# Editing a minibinder against a bacterial BrnT family toxin

Target sequence: MKYTWDTEKNAANLKRHKIAFEDAKRIFENPTVEKIDNRFDYGEVRVYAIGLVNGLEITVIYTDRANNERRIISAWRSEPHERRTYWKNLED

Starting binder sequence: QWRIRANPILRDAIRKAARAKSARELFQVYLSARRRVLASKKLTPRQKESAKAFLKALYRHQAKRFGGVLYDPDELDQ

Predicted complex (target, then binder):
Amino acid sequence: MKYTWDTEKNAANLKRHKIAFEDAKRIFENPTVEKIDNRFDYGEVRVYAIGLVNGLEITVIYTDRANNERRIISAWRSEPHERRTYWKNLED
Amino acid sequence: QWRIRANPILRDAIRKAARAKSARELFQVYLSARRRVLASKKLTPRQKESAKAFLKALYRHQAKRFGGVLYDPDELDQ
Repeated sequence: MKYTWDTEKNAANLKRHKIAFEDAKRIFENPTVEKIDNRFDYGEVRVYAIGLVNGLEITVIYTDRANNERRIISAWRSEPHERRTYWKNLED
Repeated sequence: QWRIRANPILRDAIRKAARAKSARELFQVYLSARRRVLASKKLTPRQKESAKAFLKALYRHQAKRFGGVLYDPDELDQ
């Protein structure tokens, strides 16, 4: 899996959310709970993923492209309801 | 509709941890899964490190059902 991102969006995400995409991509090293967002035609399939980095729940928005490429769009420290979603859905 | 993405070792650990009926049983699930991770020929060293960190988080989360952490998982990391 090759991870890519827009460098300006990464810088903005780090400033706003205190998470660099280089760190956020690490959630995919562990179990994730994921959901496809199909409410709109974004011109691409967007996925919400919740996973762990250093024991902390992190939410990542990504889209997959050809040639085993995963593009990170946004990432943030999971909100309390997202943290509950992660653990609840792991159990089942 | 949420989907789980996990390798087989971690998926089995998740299921067994959720079904553990005591703190002792839960810690045995953790120990067993940790052993399988370390013995895996399919996981890279980085993936093993990440999987061990996940197993500790899973254990601590499920230990809440028994009043908190009774057995310290960090004592295995020398």

The site on the BrnT toxin included a strand (Thr32 to Lys35), the preceding Glu29, Asn30 and Pro31, and a helix spanning Thr85 to Glu91. The 78-residue binder paired a short strand with the target's strand and set its own helices 1 and 3 against the neighbouring surface.

All structures and binding effects here were computed rather than measured. Each mutant was built on the best design so far and compared with it, and edits were carried forward only where stated.

## F27Y

Binder Phe27, in helix 2, had no lasting target contact. Incorporating F27Y was predicted to boost affinity, and the edit was kept. Tyrosine made no lasting contact either, so the interface did not explain the gain.

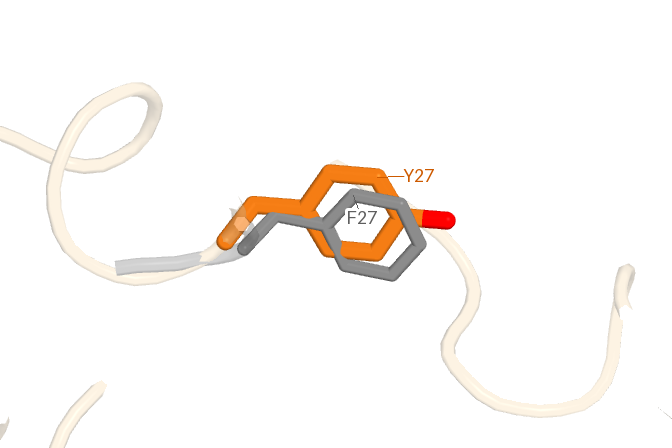
F27Y, with the old side chain gray and the new one orange; target residues, blue in close-ups, are too distant to appear. In every panel, a dashed line is a polar contact in that particular model; some don't hold up in repeat predictions, and the text doesn't count them.

## R46E

Binder Arg46, in helix 3, formed a salt bridge with target Glu29 but lay near target Arg26. The R46E variant probably bound about as strongly, according to the prediction. Glutamate engaged neither residue, so losing an attraction may have been offset by relieving a repulsion.

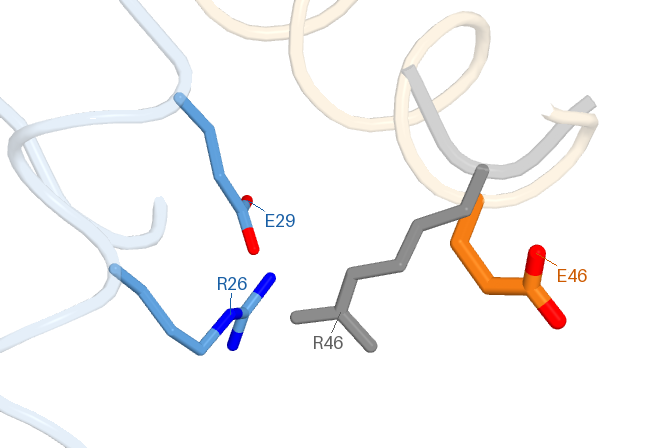
R46E with target Arg26 and Glu29.

## W2K

Binder Trp2, in the N-terminal loop, lay against target Val33, Glu34, Lys35, Tyr48, Ile50, Thr85 and Asn89. Set against the best design so far, W2K showed far inferior computed binding. Lysine reached only Val33, Thr85 and Asn89, suggesting that a slender, charged chain could not replace the broad indole ring.

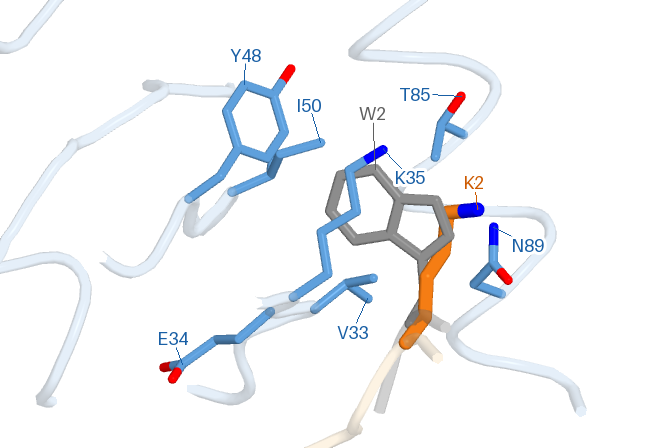
W2K with target Val33, Glu34, Lys35, Tyr48, Ile50, Thr85 and Asn89.

## Q47L

Binder Gln47, in helix 3, had no persistent partner on the target. With Q47L, predicted binding went up, and the edit was carried forward. Leucine rested against target Glu29, and binder Ser50 gained a backbone hydrogen bond to target Asn30. Covering the glutamate's hydrocarbon stem may have seated the helix better.

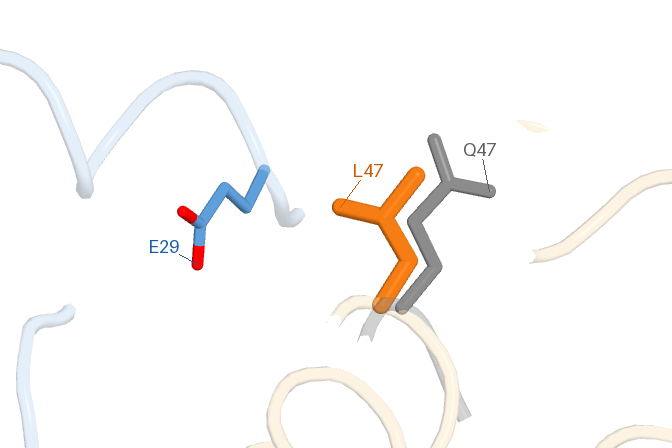
Q47L with target Glu29.

## E75D

Binder Glu75, in the C-terminal loop, made no stable target contact. Incorporating E75D was not expected to alter affinity appreciably. Aspartate likewise found no partner, and shortening the side chain while keeping its charge probably mattered little here.

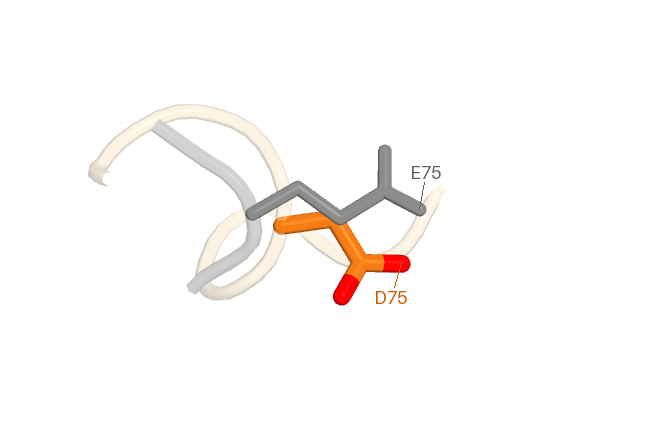
E75D, with no target residue near enough to draw.

## A51D

Binder Ala51, in helix 3, only grazed target Asn30. The A51D variant was predicted to bind much less strongly. Aspartate brushed target Glu29 and Asn30, while binder Ser50 lost its packing against the former and a hydrogen bond to the latter. A negative charge beside the target's glutamate probably unsettled this polar patch.

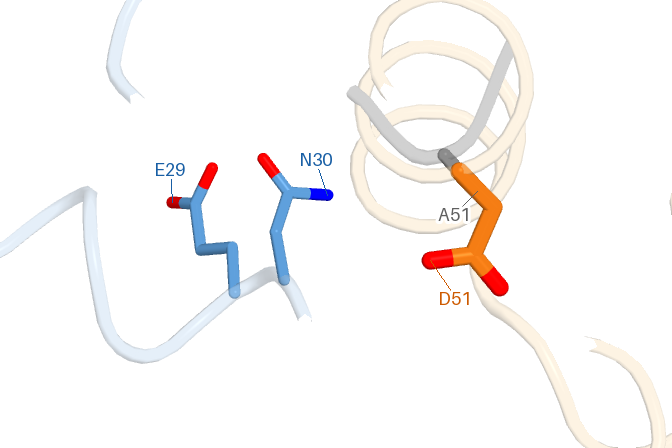
A51D with target Glu29 and Asn30.

## I4V/L10Q

Ile4, in the binder's strand, touched target Asn89 and Leu90, and binder Leu10, in helix 1, touched target Pro31. The modelled binding of I4V/L10Q was superior to that of the best design so far, and both edits were kept.

Valine retained only Leu90, and glutamine still met Pro31. Binder Ala57 gained contact with target Trp87, while binder Ser50 stopped packing against target Glu29. The binder may have settled differently, but neither edit could be credited alone.

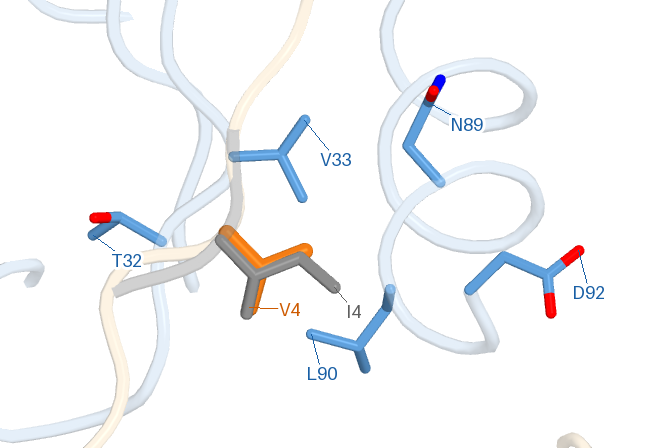
I4V with target Thr32, Val33, Asn89, Leu90 and Asp92.

## R46L/S50T

In binder helix 3, Arg46 paired with target Glu29 near target Arg26, and Ser50 hydrogen-bonded to target Glu29 and Asn30. With R46L/S50T, computed binding went down sharply.

Leucine lost the salt bridge. Threonine bonded to and lay against Glu29, but kept only the backbone hydrogen bond to Asn30. Since R46E had shed the salt bridge harmlessly, the branched threonine was a plausible cause, although it was not tested alone.

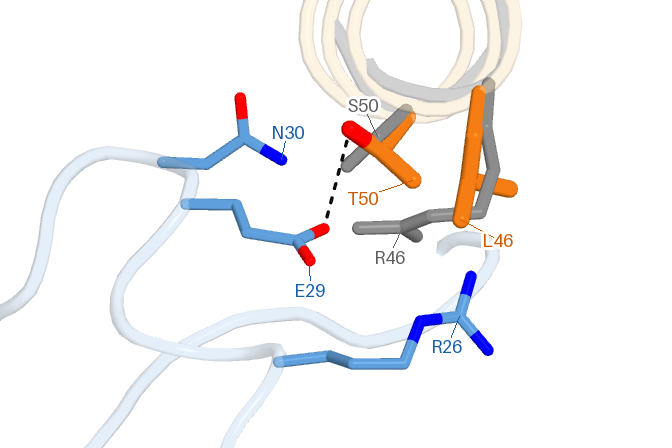
R46L/S50T with target Arg26, Glu29 and Asn30.

## R24E/Y30F

Binder Arg24 and Tyr30, both in helix 2, lacked regular target contacts. Incorporating R24E/Y30F left predicted affinity about the same. Neither replacement engaged the target, which probably explained why a reversed charge and a lost hydroxyl were tolerated together.

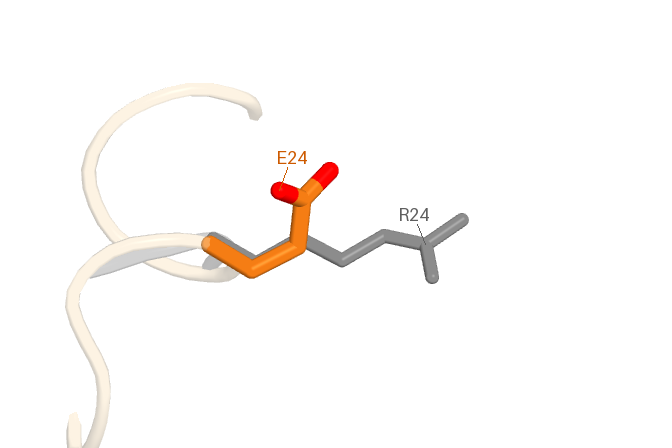
R24E, with no target residue within drawing range.

## I14R

Binder Ile14, in helix 1, sat against target Pro31 and Leu90. The I14R variant was expected to bind far less strongly. Arginine still touched Leu90 and hydrogen-bonded to its backbone, but left Pro31.

Elsewhere, binder Val4 reached target Asn89, binder Gln10 bonded to target Asn30, and binder Arg5 lost its packing against target Glu34. The new contacts apparently could not compensate for putting a charge in a nonpolar patch.

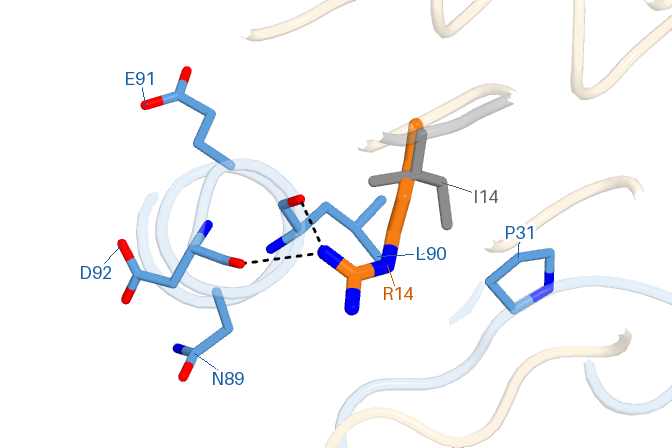
I14R with target Pro31, Asn89, Leu90, Glu91 and Asp92.

## R3A/F54I

Arg3, in the binder's strand, paired backbone to backbone with target Glu34. Binder Phe54, in helix 3, nestled among target Asn30, Pro31, Leu52 and Leu90. Against the best design so far, the predicted binding of R3A/F54I was far inferior.

Alanine preserved the backbone bond, whereas isoleucine lost Pro31 and Leu90. This pointed toward the missing ring, though the mutant did not separate the two edits.

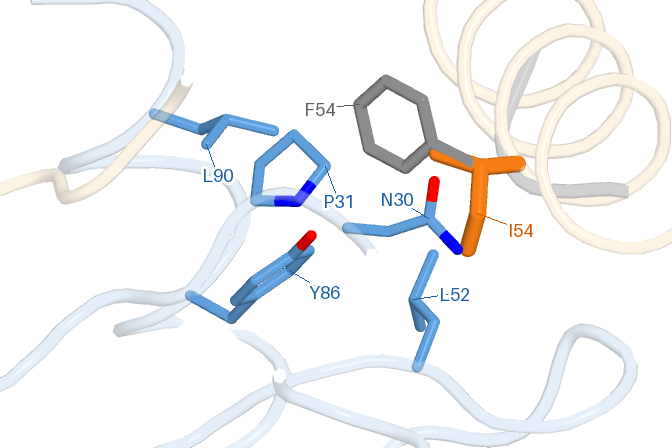
F54I with target Asn30, Pro31, Leu52, Tyr86 and Leu90.

## A57I

Binder Ala57, in helix 3, touched target Trp87. With A57I, modelled binding went down. Isoleucine kept that contact and added target Leu52 and Gly55, while binder Arg5 no longer lay against target Glu34. The space may have been too tight for a bulky, branched side chain.

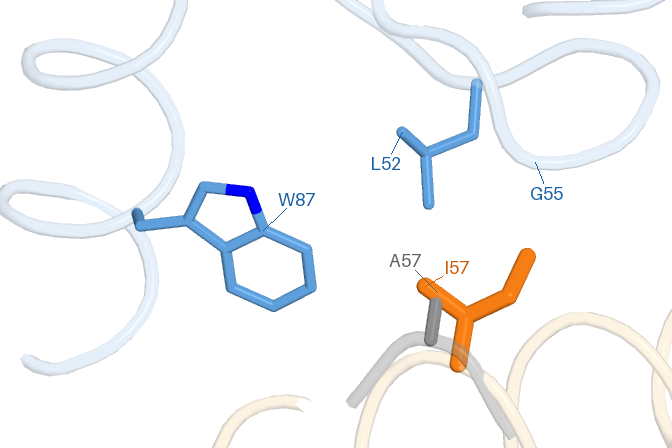
A57I with target Leu52, Gly55 and Trp87.

## S50N

Binder Ser50 hydrogen-bonded from helix 3 to target Glu29 and Asn30. Incorporating S50N was predicted to leave affinity essentially unchanged.

Asparagine kept those bonds, touched target Arg26 and bonded to the backbones of target Arg26 and Asn54. Binder Gln10 gained a bond to the backbone of target Glu29, and binder Arg46 gained packing and a backbone bond with target Arg26. Binder Arg5 lost its packing against target Glu34. The added bonds may only have repaid the cost of displacing water.

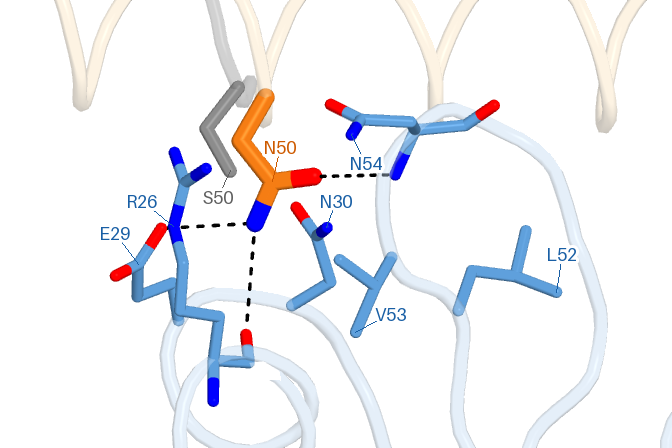
S50N with target Arg26, Glu29, Asn30, Leu52, Val53 and Asn54.

## F54R

The ring of binder Phe54 contacted target Asn30, Pro31, Leu52 and Leu90. The F54R variant was computed to bind much less strongly. Arginine lost Leu90 and hydrogen-bonded to target Tyr86.

Binder Ala57 also left target Trp87, although binder Val4 reached target Asn89 and binder Gln10 bonded to target Asn30. Burying a charge in this largely nonpolar hollow was probably costly.

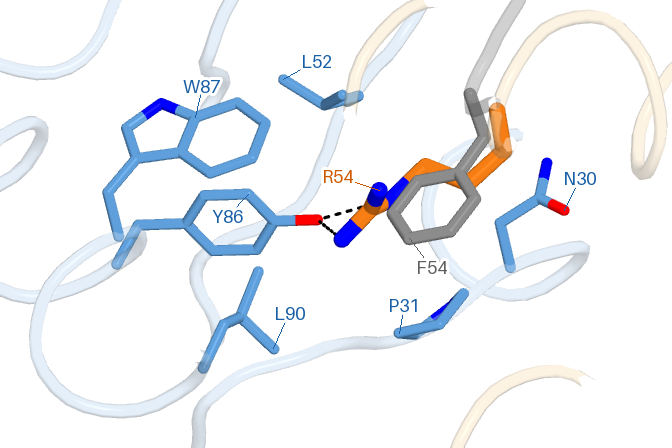
F54R with target Asn30, Pro31, Leu52, Tyr86, Trp87 and Leu90.

## Q62M

Binder Gln62, in helix 3, hydrogen-bonded to target Glu91. In predicted binding, Q62M was indistinguishable from the best design so far. Methionine leaned on the same glutamate, suggesting that the hydrogen bond was replaceable.

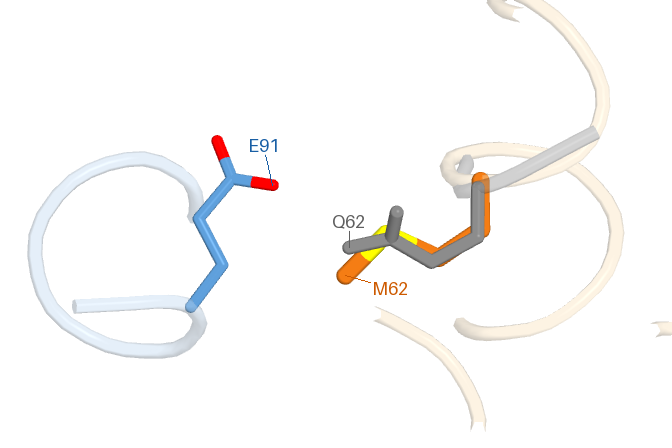
Q62M with target Glu91.

## R5K

Arg5, in the binder's strand, shared a backbone hydrogen bond with target Thr32 and lay along target Glu34 in a salt bridge, near target Arg70. With R5K, computed binding stayed put. Lysine kept the backbone bond and packing but lost both the salt bridge and the close approach to Arg70, changes that may have cancelled.

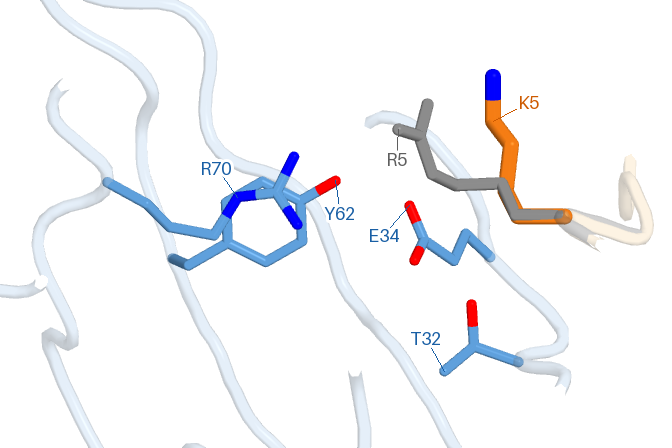
R5K with target Thr32, Glu34, Tyr62 and Arg70.

## R3L

Binder Arg3 held target Glu34 through a hydrogen bond between their backbones. Incorporating R3L made no clear difference to expected affinity. That bond survived, though binder Arg5 lost its packing against Glu34. Strand pairing apparently depended little on this side chain, strengthening the suspicion that F54I had caused the drop with R3A/F54I.

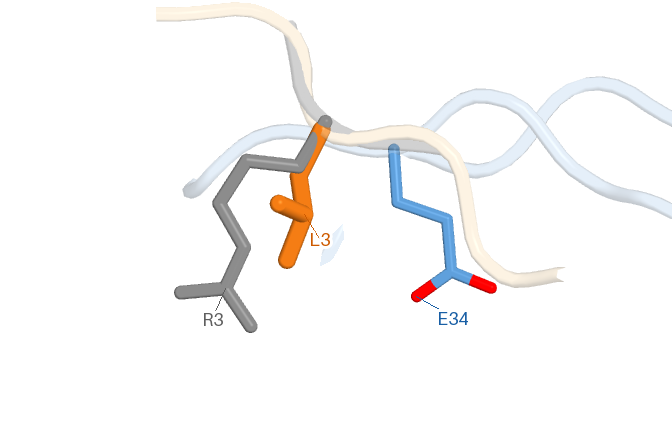
R3L with target Glu34.

## F54Q

Binder Phe54 occupied the space between target Asn30, Pro31, Leu52 and Leu90. The F54Q variant was predicted to bind less strongly. Glutamine hydrogen-bonded to target Tyr86 but, like isoleucine and arginine, missed Leu90. Lost aromatic packing was the likely common cause, and the lack of charge may explain why glutamine cost less than arginine.

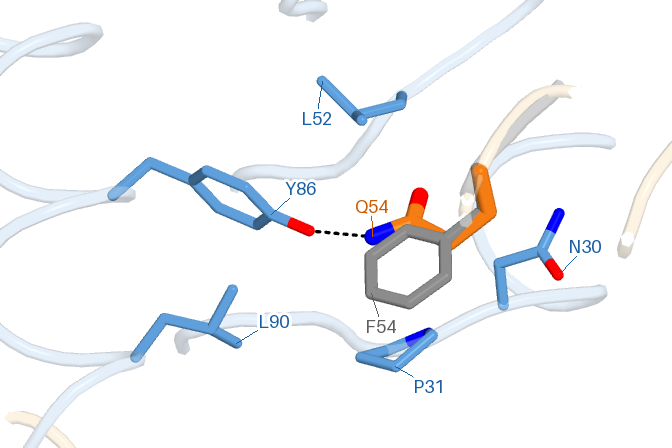
F54Q with target Asn30, Pro31, Leu52, Tyr86 and Leu90.

## A53S

Binder Ala53, in helix 3, made only glancing contact with target Asn54 and Gly55. Compared with the best design so far, A53S showed much the same modelled binding. Serine hydrogen-bonded to the backbone of Gly55, perhaps merely replacing a bond to water.

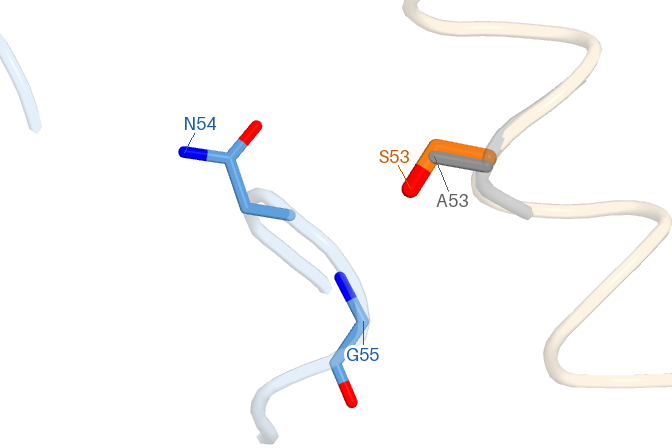
A53S with target Asn54 and Gly55.

## The final design and what the target wants

The best design overall carried I4V/L10Q/F27Y/Q47L. Its predicted binding was far better than that of the starting binder, and its interface was modelled with confidence.

Final binder sequence: QWRVRANPIQRDAIRKAARAKSARELYQVYLSARRRVLASKKLTPRLKESAKAFLKALYRHQAKRFGGVLYDPDELDQ

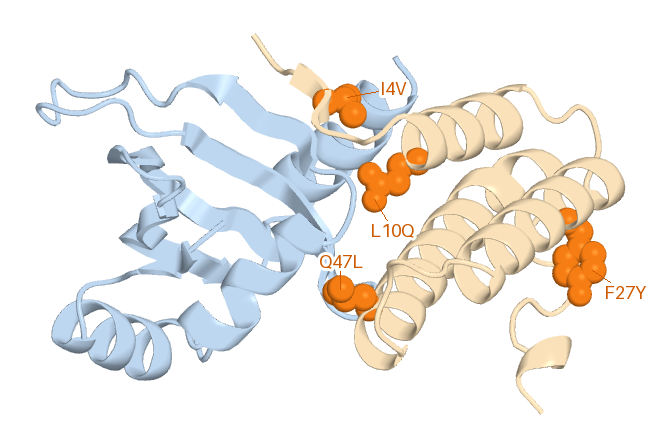
The final complex, with the target pale blue, the binder pale orange and side chains that differ from the start as orange spheres.

The predictions favored large aromatic side chains at binder positions 2 and 54, with tryptophan spanning the target's strand and helix and phenylalanine reaching target Pro31, Leu52 and Leu90. They also favored nonpolar residues at binder position 14, against target Pro31 and Leu90, and at position 47, against target Glu29.

Binder position 50 suited serine or asparagine, both of which bonded to target Glu29 and Asn30, and alanine was preferred to the larger residues tried at 51 and 57. Binder positions 3 and 5 supplied backbone pairing and tolerated the single edits tested. Binder Val4 and Gln10 were favored as a pair, and Tyr27 for reasons the contacts did not reveal.

The predictions argued against positive charge at binder positions 2, 14 and 54, negative charge at 51, added bulk at 57 and the R46L/S50T combination. Extra hydrogen bonds at binder positions 50 and 53 brought no clear computed gain, and those at 14 and 54 did not make up for lost nonpolar packing.